# A nanobody against a Spirosomataceae nucleic acid-binding protein

The starting design is a nanobody that lays its CDR loops and part of its framework against a largely helical face of a Spirosomataceae nucleic acid-binding protein.

Target: MILIDTSILIEYFRKQHKNKTLLFKLFSENESLAISVITKYELLIGSNQQQDLFWEFLLQQLTVISLDEAIIDETISIKKELKVKNNEIGLANMIIAAKARFNDFELATLNINHFNKVNRLRIVRI

Starting nanobody: DVQLQESGGGLVQAGGSLRLSCAASGSIDDFDMMGWWRQAPGKEREFVARIVNRGTILLADSVKGRFTISIDSAENTLALQMNRLKPEDTAVYYCFAMGDGNYWGQGTQVTVSS

Modelled complex:
Amino acid sequence: MILIDTSILIEYFRKQHKNKTLLFKLFSENESLAISVITKYELLIGSNQQQDLFWEFLLQQLTVISLDEAIIDETISIKKELKVKNNEIGLANMIIAAKARFNDFELATLNINHFNKVNRLRIVRI
Amino acid sequence: DVQLQESGGGLVQAGGSLRLSCAASGSIDDFDMMGWWRQAPGKEREFVARIVNRGTILLADSVKGRFTISIDSAENTLALQMNRLKPEDTAVYYCFAMGDGNYWGQGTQVTVSS
Repeated sequence: MILIDTSILIEYFRKQHKNKTLLFKLFSENESLAISVITKYELLIGSNQQQDLFWEFLLQQLTVISLDEAIIDETISIKKELKVKNNEIGLANMIIAAKARFNDFELATLNINHFNKVNRLRIVRI
Repeated sequence: DVQLQESGGGLVQAGGSLRLSCAASGSIDDFDMMGWWRQAPGKEREFVARIVNRGTILLADSVKGRFTISIDSAENTLALQMNRLKPEDTAVYYCFAMGDGNYWGQGTQVTVSS
């Protein structure tokens, strides 16, 4: 299972040539792609009515993974690990990293510099 | 604005074959990704097949070796050839297209009896 973050979906949204996006490459190699429910929130909170139609269609091609207490506990562990190293990443990115690490998913992202700080996280080579 | 319409569904005995078609009101060559999903009663949607960038084909493991997906530019249709059908293939089959615009078809019922 490959978990993708908001950066992958925003690239697809912004590019004119959709077929040159990382999302399309991932769809050509993978039966199923997943996102966190936090990623769904990030896409829709900034969306207007026309963009809602775009996102709703795309979300129907993806598996949306819910947030539970086990993932929150893993997020807390990541926060504490990063604090010891004087590293910071945002809460949404910590939750996404926690989902990938807890479930042993590969993470696809354009924000490699943020996620490379997280131990035991498998990142898809792009 | 494009409309997608599925056809070719129906009742078939196990081991039989069906060919689904998805007709587009606009040029099918304008889409970067097309494919099929299915949904059985009381179950979540299930990926079946997709064509990406008019060349790369991906099939669900459950249908590999039995189903074939293709584009027929002359007929302006997406097709799903379904062979060696099983009762578990019973579902509503939906075509989809992605590119400059994004569209779902209305669905066609496939029923595979024992």

Numbering runs sequentially along each chain, not by an antibody scheme. CDR1 and CDR2 cover the target's Phe24, Phe27 and the loop around Glu31, while CDR3 and framework residues meet its Phe57, Gln60 and Gln61. Every structure and binding outcome here is computed, not measured. Each variant alters the current lead, initially this design.

## CDR1 and CDR2

The binder's Leu58 rests against the target's Asn30 and Glu31. Does the nanobody bind better with L58H?

Prediction: No, much worse. No reliable pose emerges, perhaps because a rigid, polar ring fits poorly beside this loop.

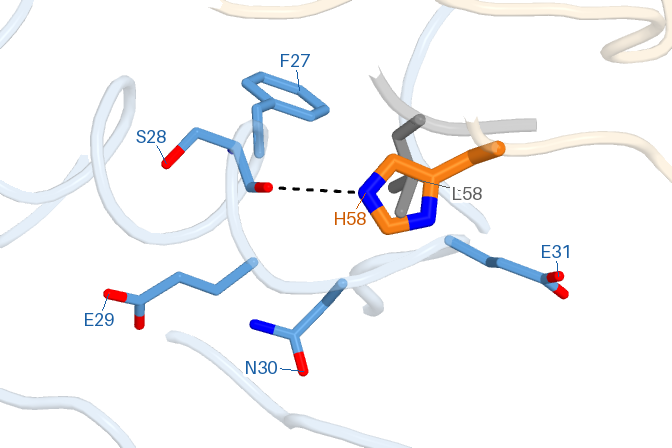
L58H beside target residues Phe27 to Glu31, with the old side chain gray, the new one orange and the target blue. Each close-up shows one of several predicted models, with close polar atoms joined by dashes; some don't hold up in repeat predictions, and the text doesn't count them.

The binder's Arg50 lies on the target's Phe27 and hydrogen-bonds to the backbone of Phe27, Asn30 and Glu31. Does the R50Y variant bind more tightly than the current lead?

Prediction: No, far less tightly. Its placement is uncertain. Tyrosine's single hydroxyl probably cannot replace arginine's several hydrogen-bond donors.

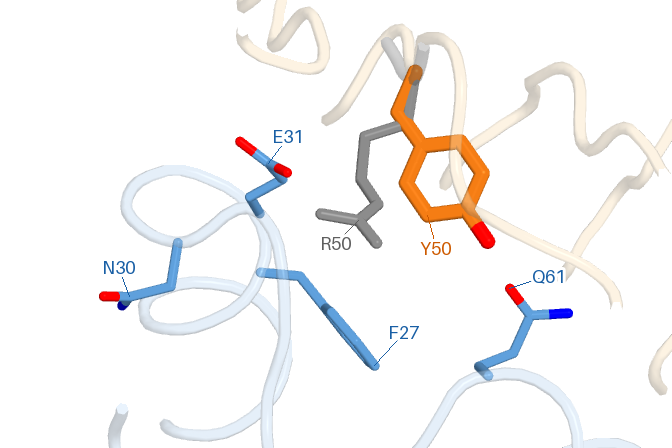
R50Y, overlaid on the earlier pose, with target Phe27, Asn30, Glu31 and Gln61.

In CDR1, Asp32 touches the target's Asn19 and Phe24. Would you expect D32E to help engagement?

Prediction: No, engagement seems unaffected. Glutamate keeps the same charge and partners, so its extra length apparently adds little.

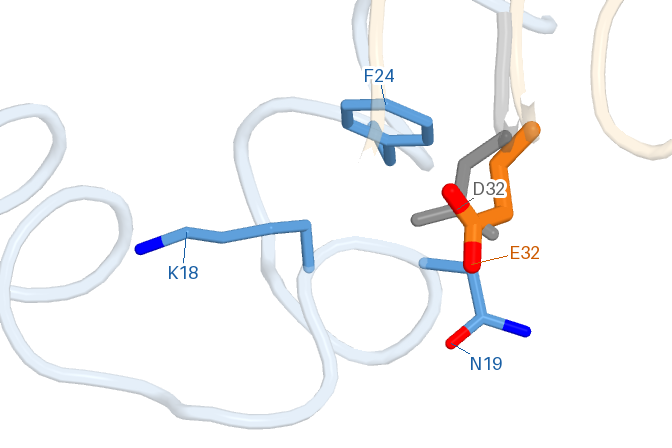
D32E with target Lys18, Asn19 and Phe24.

Could R50I, replacing the arginine that bonds to the target's backbone, give a tighter hold?

Prediction: No, a much looser hold, with no dependable pose. Isoleucine's side chain cannot hydrogen-bond, suggesting that hydrophobic packing is insufficient here.

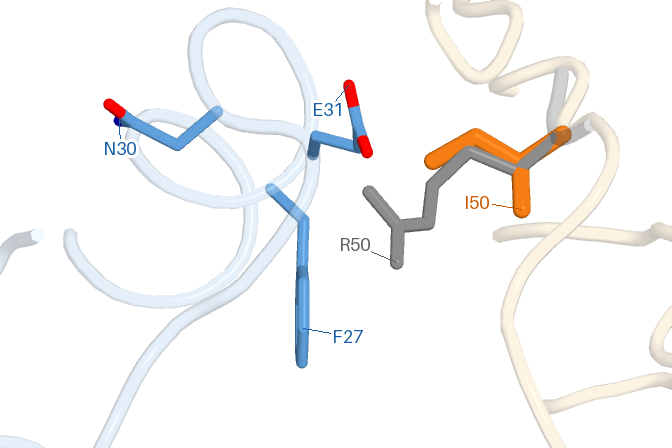
R50I, overlaid on the earlier pose, with target Phe27, Asn30 and Glu31.

## The CDR3 loop

The binder's Asp100 has no lasting contact with the target. Does the nanobody bind better with D100G?

Prediction: Yes, better, and this variant becomes the current lead. Glycine makes no steady contact either, and the binder's Leu58 loses touch with the target's Glu31. Contacts do not explain the gain, though glycine may let the loop settle more comfortably.

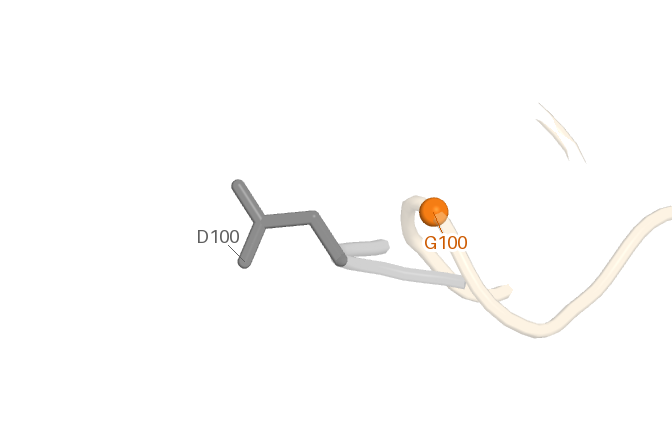
D100G, with no target residue close enough to draw.

The binder's Asn102 leans on the target's Phe57. Does the N102R variant bind more tightly than the current lead?

Prediction: No, far less tightly. The complex cannot be placed with confidence. A long, charged side chain may be hard to accommodate against this aromatic patch.

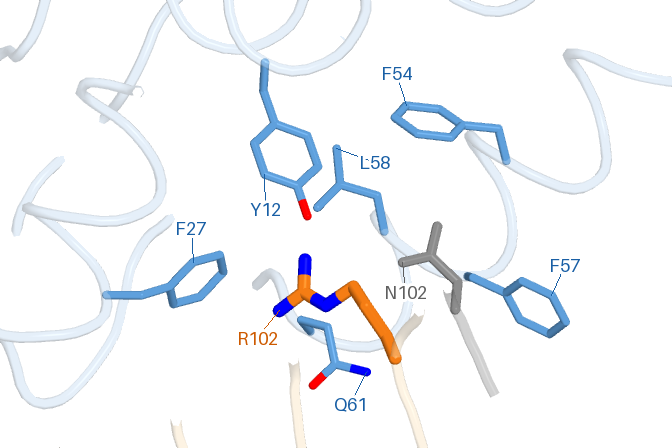
N102R with target residues including Tyr12, Phe54 and Phe57.

Would you expect N102G, removing that same side chain from the target's Phe57, to help engagement?

Prediction: No, engagement seems unaffected. Glycine only grazes Phe57, so the asparagine's contact appears dispensable.

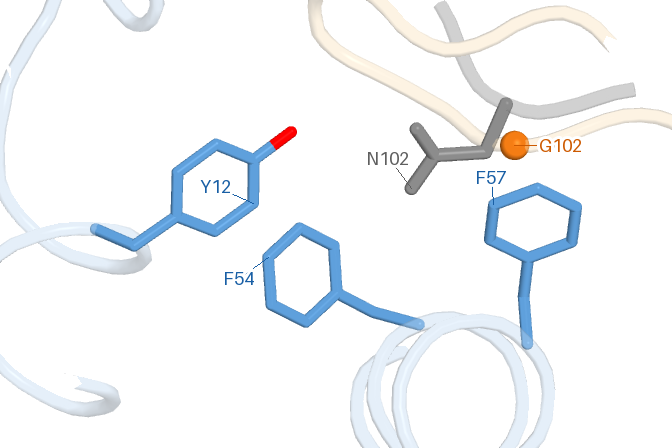
N102G with target Tyr12, Phe54 and Phe57.

## The edges of the interface

In the current lead, the binder's Leu58 lies along the target's Ser28, Glu29 and Asn30. Could L58Y give a tighter hold?

Prediction: No, a much looser hold. As with histidine, no trustworthy pose appears, again suggesting a poor fit for a ring.

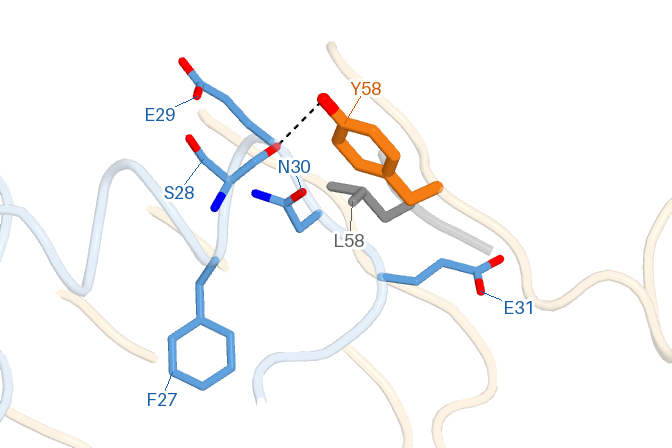
L58Y with target residues Phe27 to Glu31.

In CDR3, Gly99 just brushes the target's Tyr12 and Lys18. Does the nanobody bind better with G99Y?

Prediction: No, much worse. Tyrosine finds no steady partner. Some contacts form elsewhere, including a hydrogen bond from binder Arg45 to target Gln60, but binder Trp37 and Arg50 lose their bonds to target Gln61 and Glu31, respectively. The bulky ring may shift the whole fit.

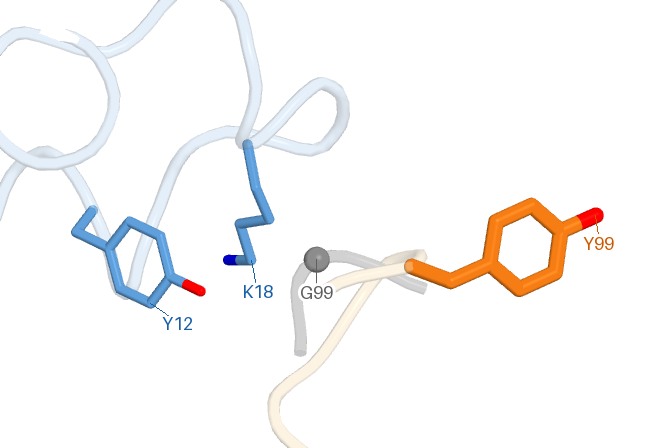
G99Y with target Tyr12 and Lys18.

L58F puts a nonpolar ring where the binder's leucine meets the target's Ser28 to Asn30. Does this variant bind more tightly than the current lead?

Prediction: No, far less tightly. Phenylalanine keeps those partners and adds Glu31, so contacts do not explain the drop. The three rings tried here share bulk and rigidity, making shape a likelier cause than polarity.

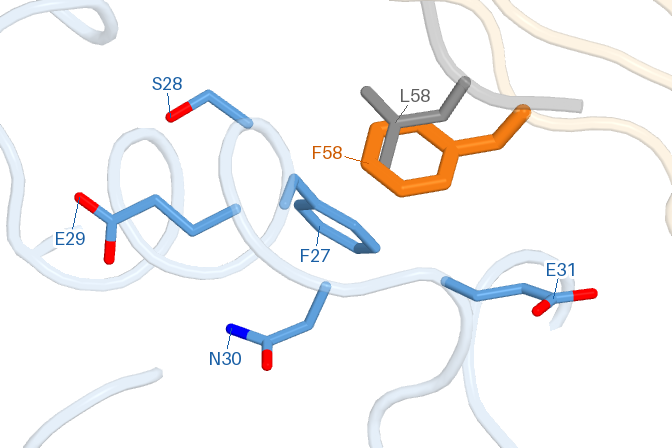
L58F with target residues Phe27 to Glu31.

## Around the target's Phe57

The binder's Tyr103 only skims the target's Phe57. Would you expect Y103V to help engagement?

Prediction: Yes, it should help, and it joins D100G in the current lead. Valine also skims Phe57, but the binder's Met98 now reaches the target's Phe24. The benefit may be indirect, through the way CDR3 sits.

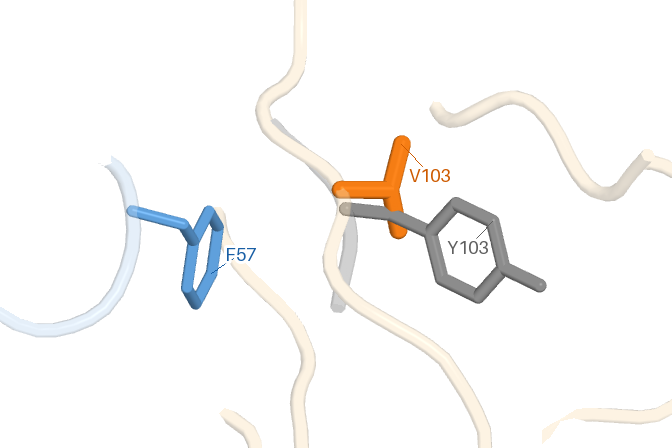
Y103V with target Phe57.

The binder's Gly101 has no regular partner on the target. Could G101D give a tighter hold?

Prediction: No, the hold stays similar. Aspartate also finds no partner, and binder Leu58 loses contact with target Glu29. Negative charge seems tolerable in this part of CDR3.

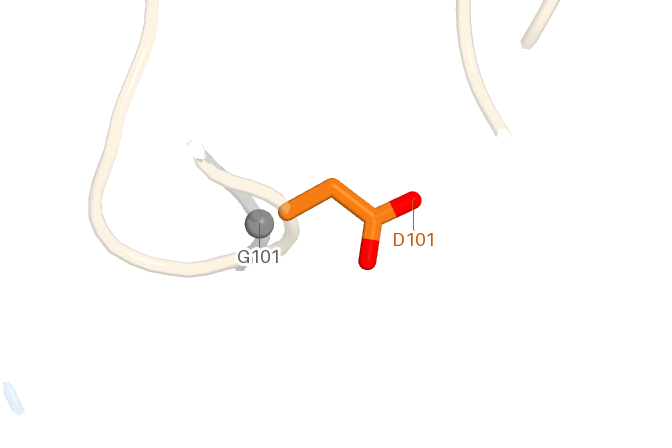
G101D, with no target residue near enough to show.

The binder's Met98 nestles among the target's Tyr12, Phe24, Phe57 and Gln61. Does the nanobody bind better with M98I?

Prediction: No, much worse. Isoleucine retains only Phe57, and binder Leu58 leaves target Ser28. A shorter, branched side chain probably cannot reach among the aromatic rings as flexible methionine does.

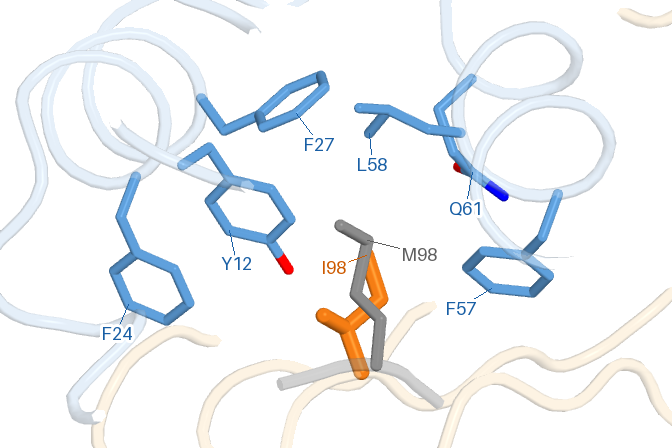
M98I with target residues including Tyr12, Phe24, Phe57 and Gln61.

The binder's Phe96 presses against the target's Phe57 and Gln61. Does the F96H variant bind more tightly than the current lead?

Prediction: No, far less tightly, and its pose is uncertain. The smaller, more polar histidine is probably a poor substitute in this hydrophobic contact.

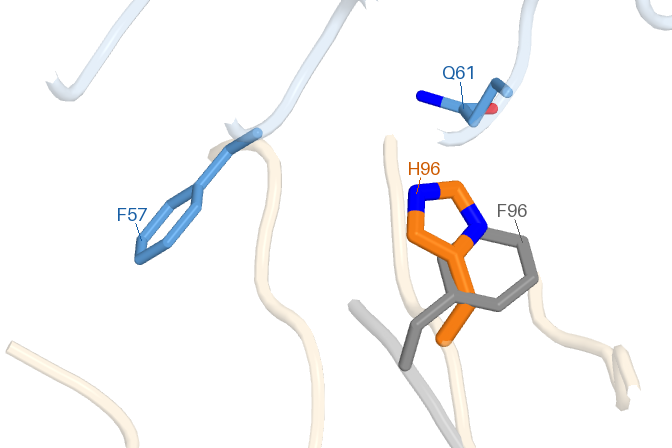
F96H with target Phe57 and Gln61.

## Where CDR2 and CDR3 meet the target

The binder's Leu58 now spans the target's Ser28 to Glu31. Would you expect L58V to help engagement?

Prediction: Yes, it should help, and the current lead becomes D100G/Y103V/L58V. Valine touches only Ser28. Given the results with rings, a compact side chain plausibly leaves this target loop the room it needs.

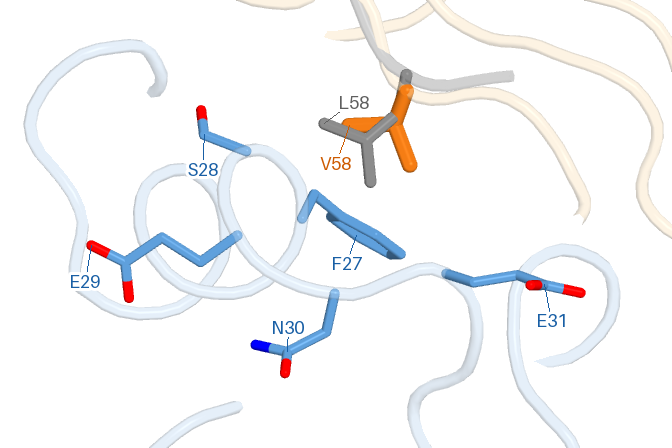
L58V with target residues Phe27 to Glu31.

The binder's Val103 makes glancing contact with the target's Phe57. Could V103I give a tighter hold?

Prediction: No, the hold stays similar. Isoleucine's contact is equally slight, and binder Met98 loses target Gln61. Either branched side chain seems acceptable.

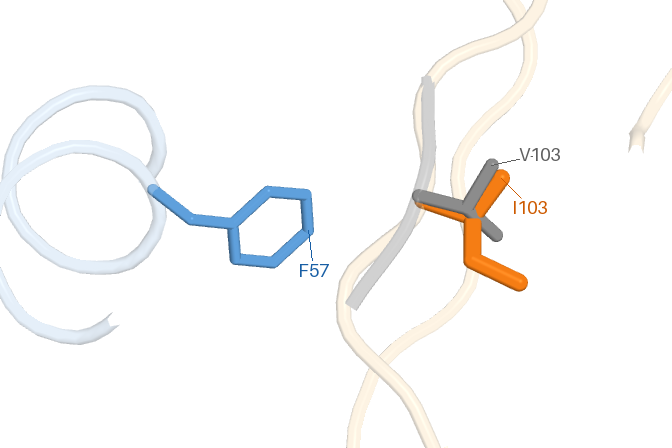
V103I with target Phe57.

The binder's Gly99 now lightly touches the target's Tyr12, Lys18 and Phe24. Does the nanobody bind better with G99S?

Prediction: No, about the same. Serine settles against Lys18, while binder Asn53 and Met98 lose target Asn19 and Gln61, respectively. These changes may offset each other, and a small residue seems to fit where tyrosine does not.

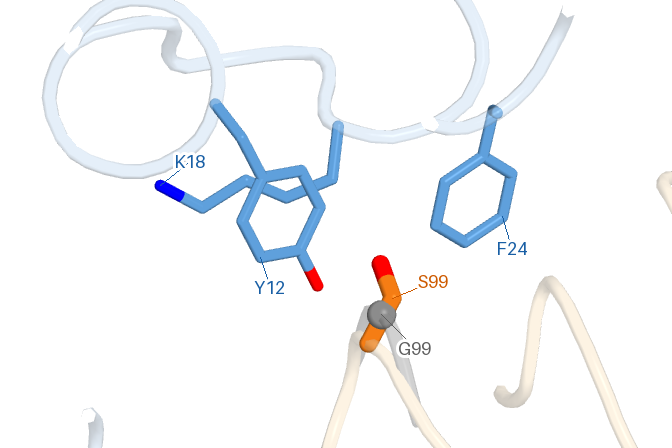
G99S with target Tyr12, Lys18 and Phe24.

R50G removes the binder side chain that bonds to the backbone of the target's Phe27, Asn30 and Glu31. Does this variant bind more tightly than the current lead?

Prediction: No, far less tightly, with no credible pose. Large, branched and minimal replacements all fare badly, pointing to arginine's hydrogen bonds as the likely requirement.

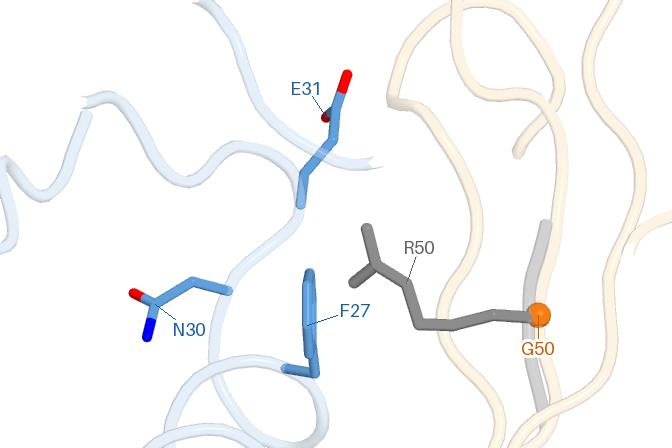
R50G, overlaid on the earlier pose, with target Phe27, Asn30 and Glu31.

## What this target wants from a binder

The best design overall carries L58V/D100G/Y103V. Its interface is modelled with confidence, and it is predicted to bind far better than the starting nanobody.

Final nanobody: DVQLQESGGGLVQAGGSLRLSCAASGSIDDFDMMGWWRQAPGKEREFVARIVNRGTIVLADSVKGRFTISIDSAENTLALQMNRLKPEDTAVYYCFAMGGGNVWGQGTQVTVSS

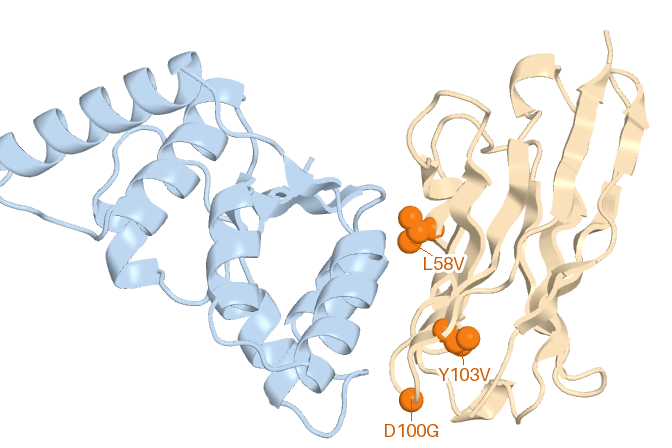
The final complex, with the target pale blue, the binder pale orange and the side chains that differ from the start as orange spheres.

The predictions favor keeping three binder anchors: Arg50 to donate hydrogen bonds to the target's backbone at Phe27, Asn30 and Glu31, aromatic Phe96 against its Phe57 and Gln61, and flexible Met98 among its Tyr12, Phe24 and Phe57. The binder's Met33, Val52, Trp37 and Trp104 add packing, and both tryptophans hydrogen-bond to target glutamines, though these positions are untested.

Around the anchors, the predictions favor compact binder residues: valine at 58, glycine at 100, valine or isoleucine at 103, and glycine or serine at 99. They disfavor rings at 58, tyrosine at 99, arginine at 102, and giving up an anchor's reach or chemistry. Here the predicted gains come from smaller side chains at the margins, with the central contacts preserved.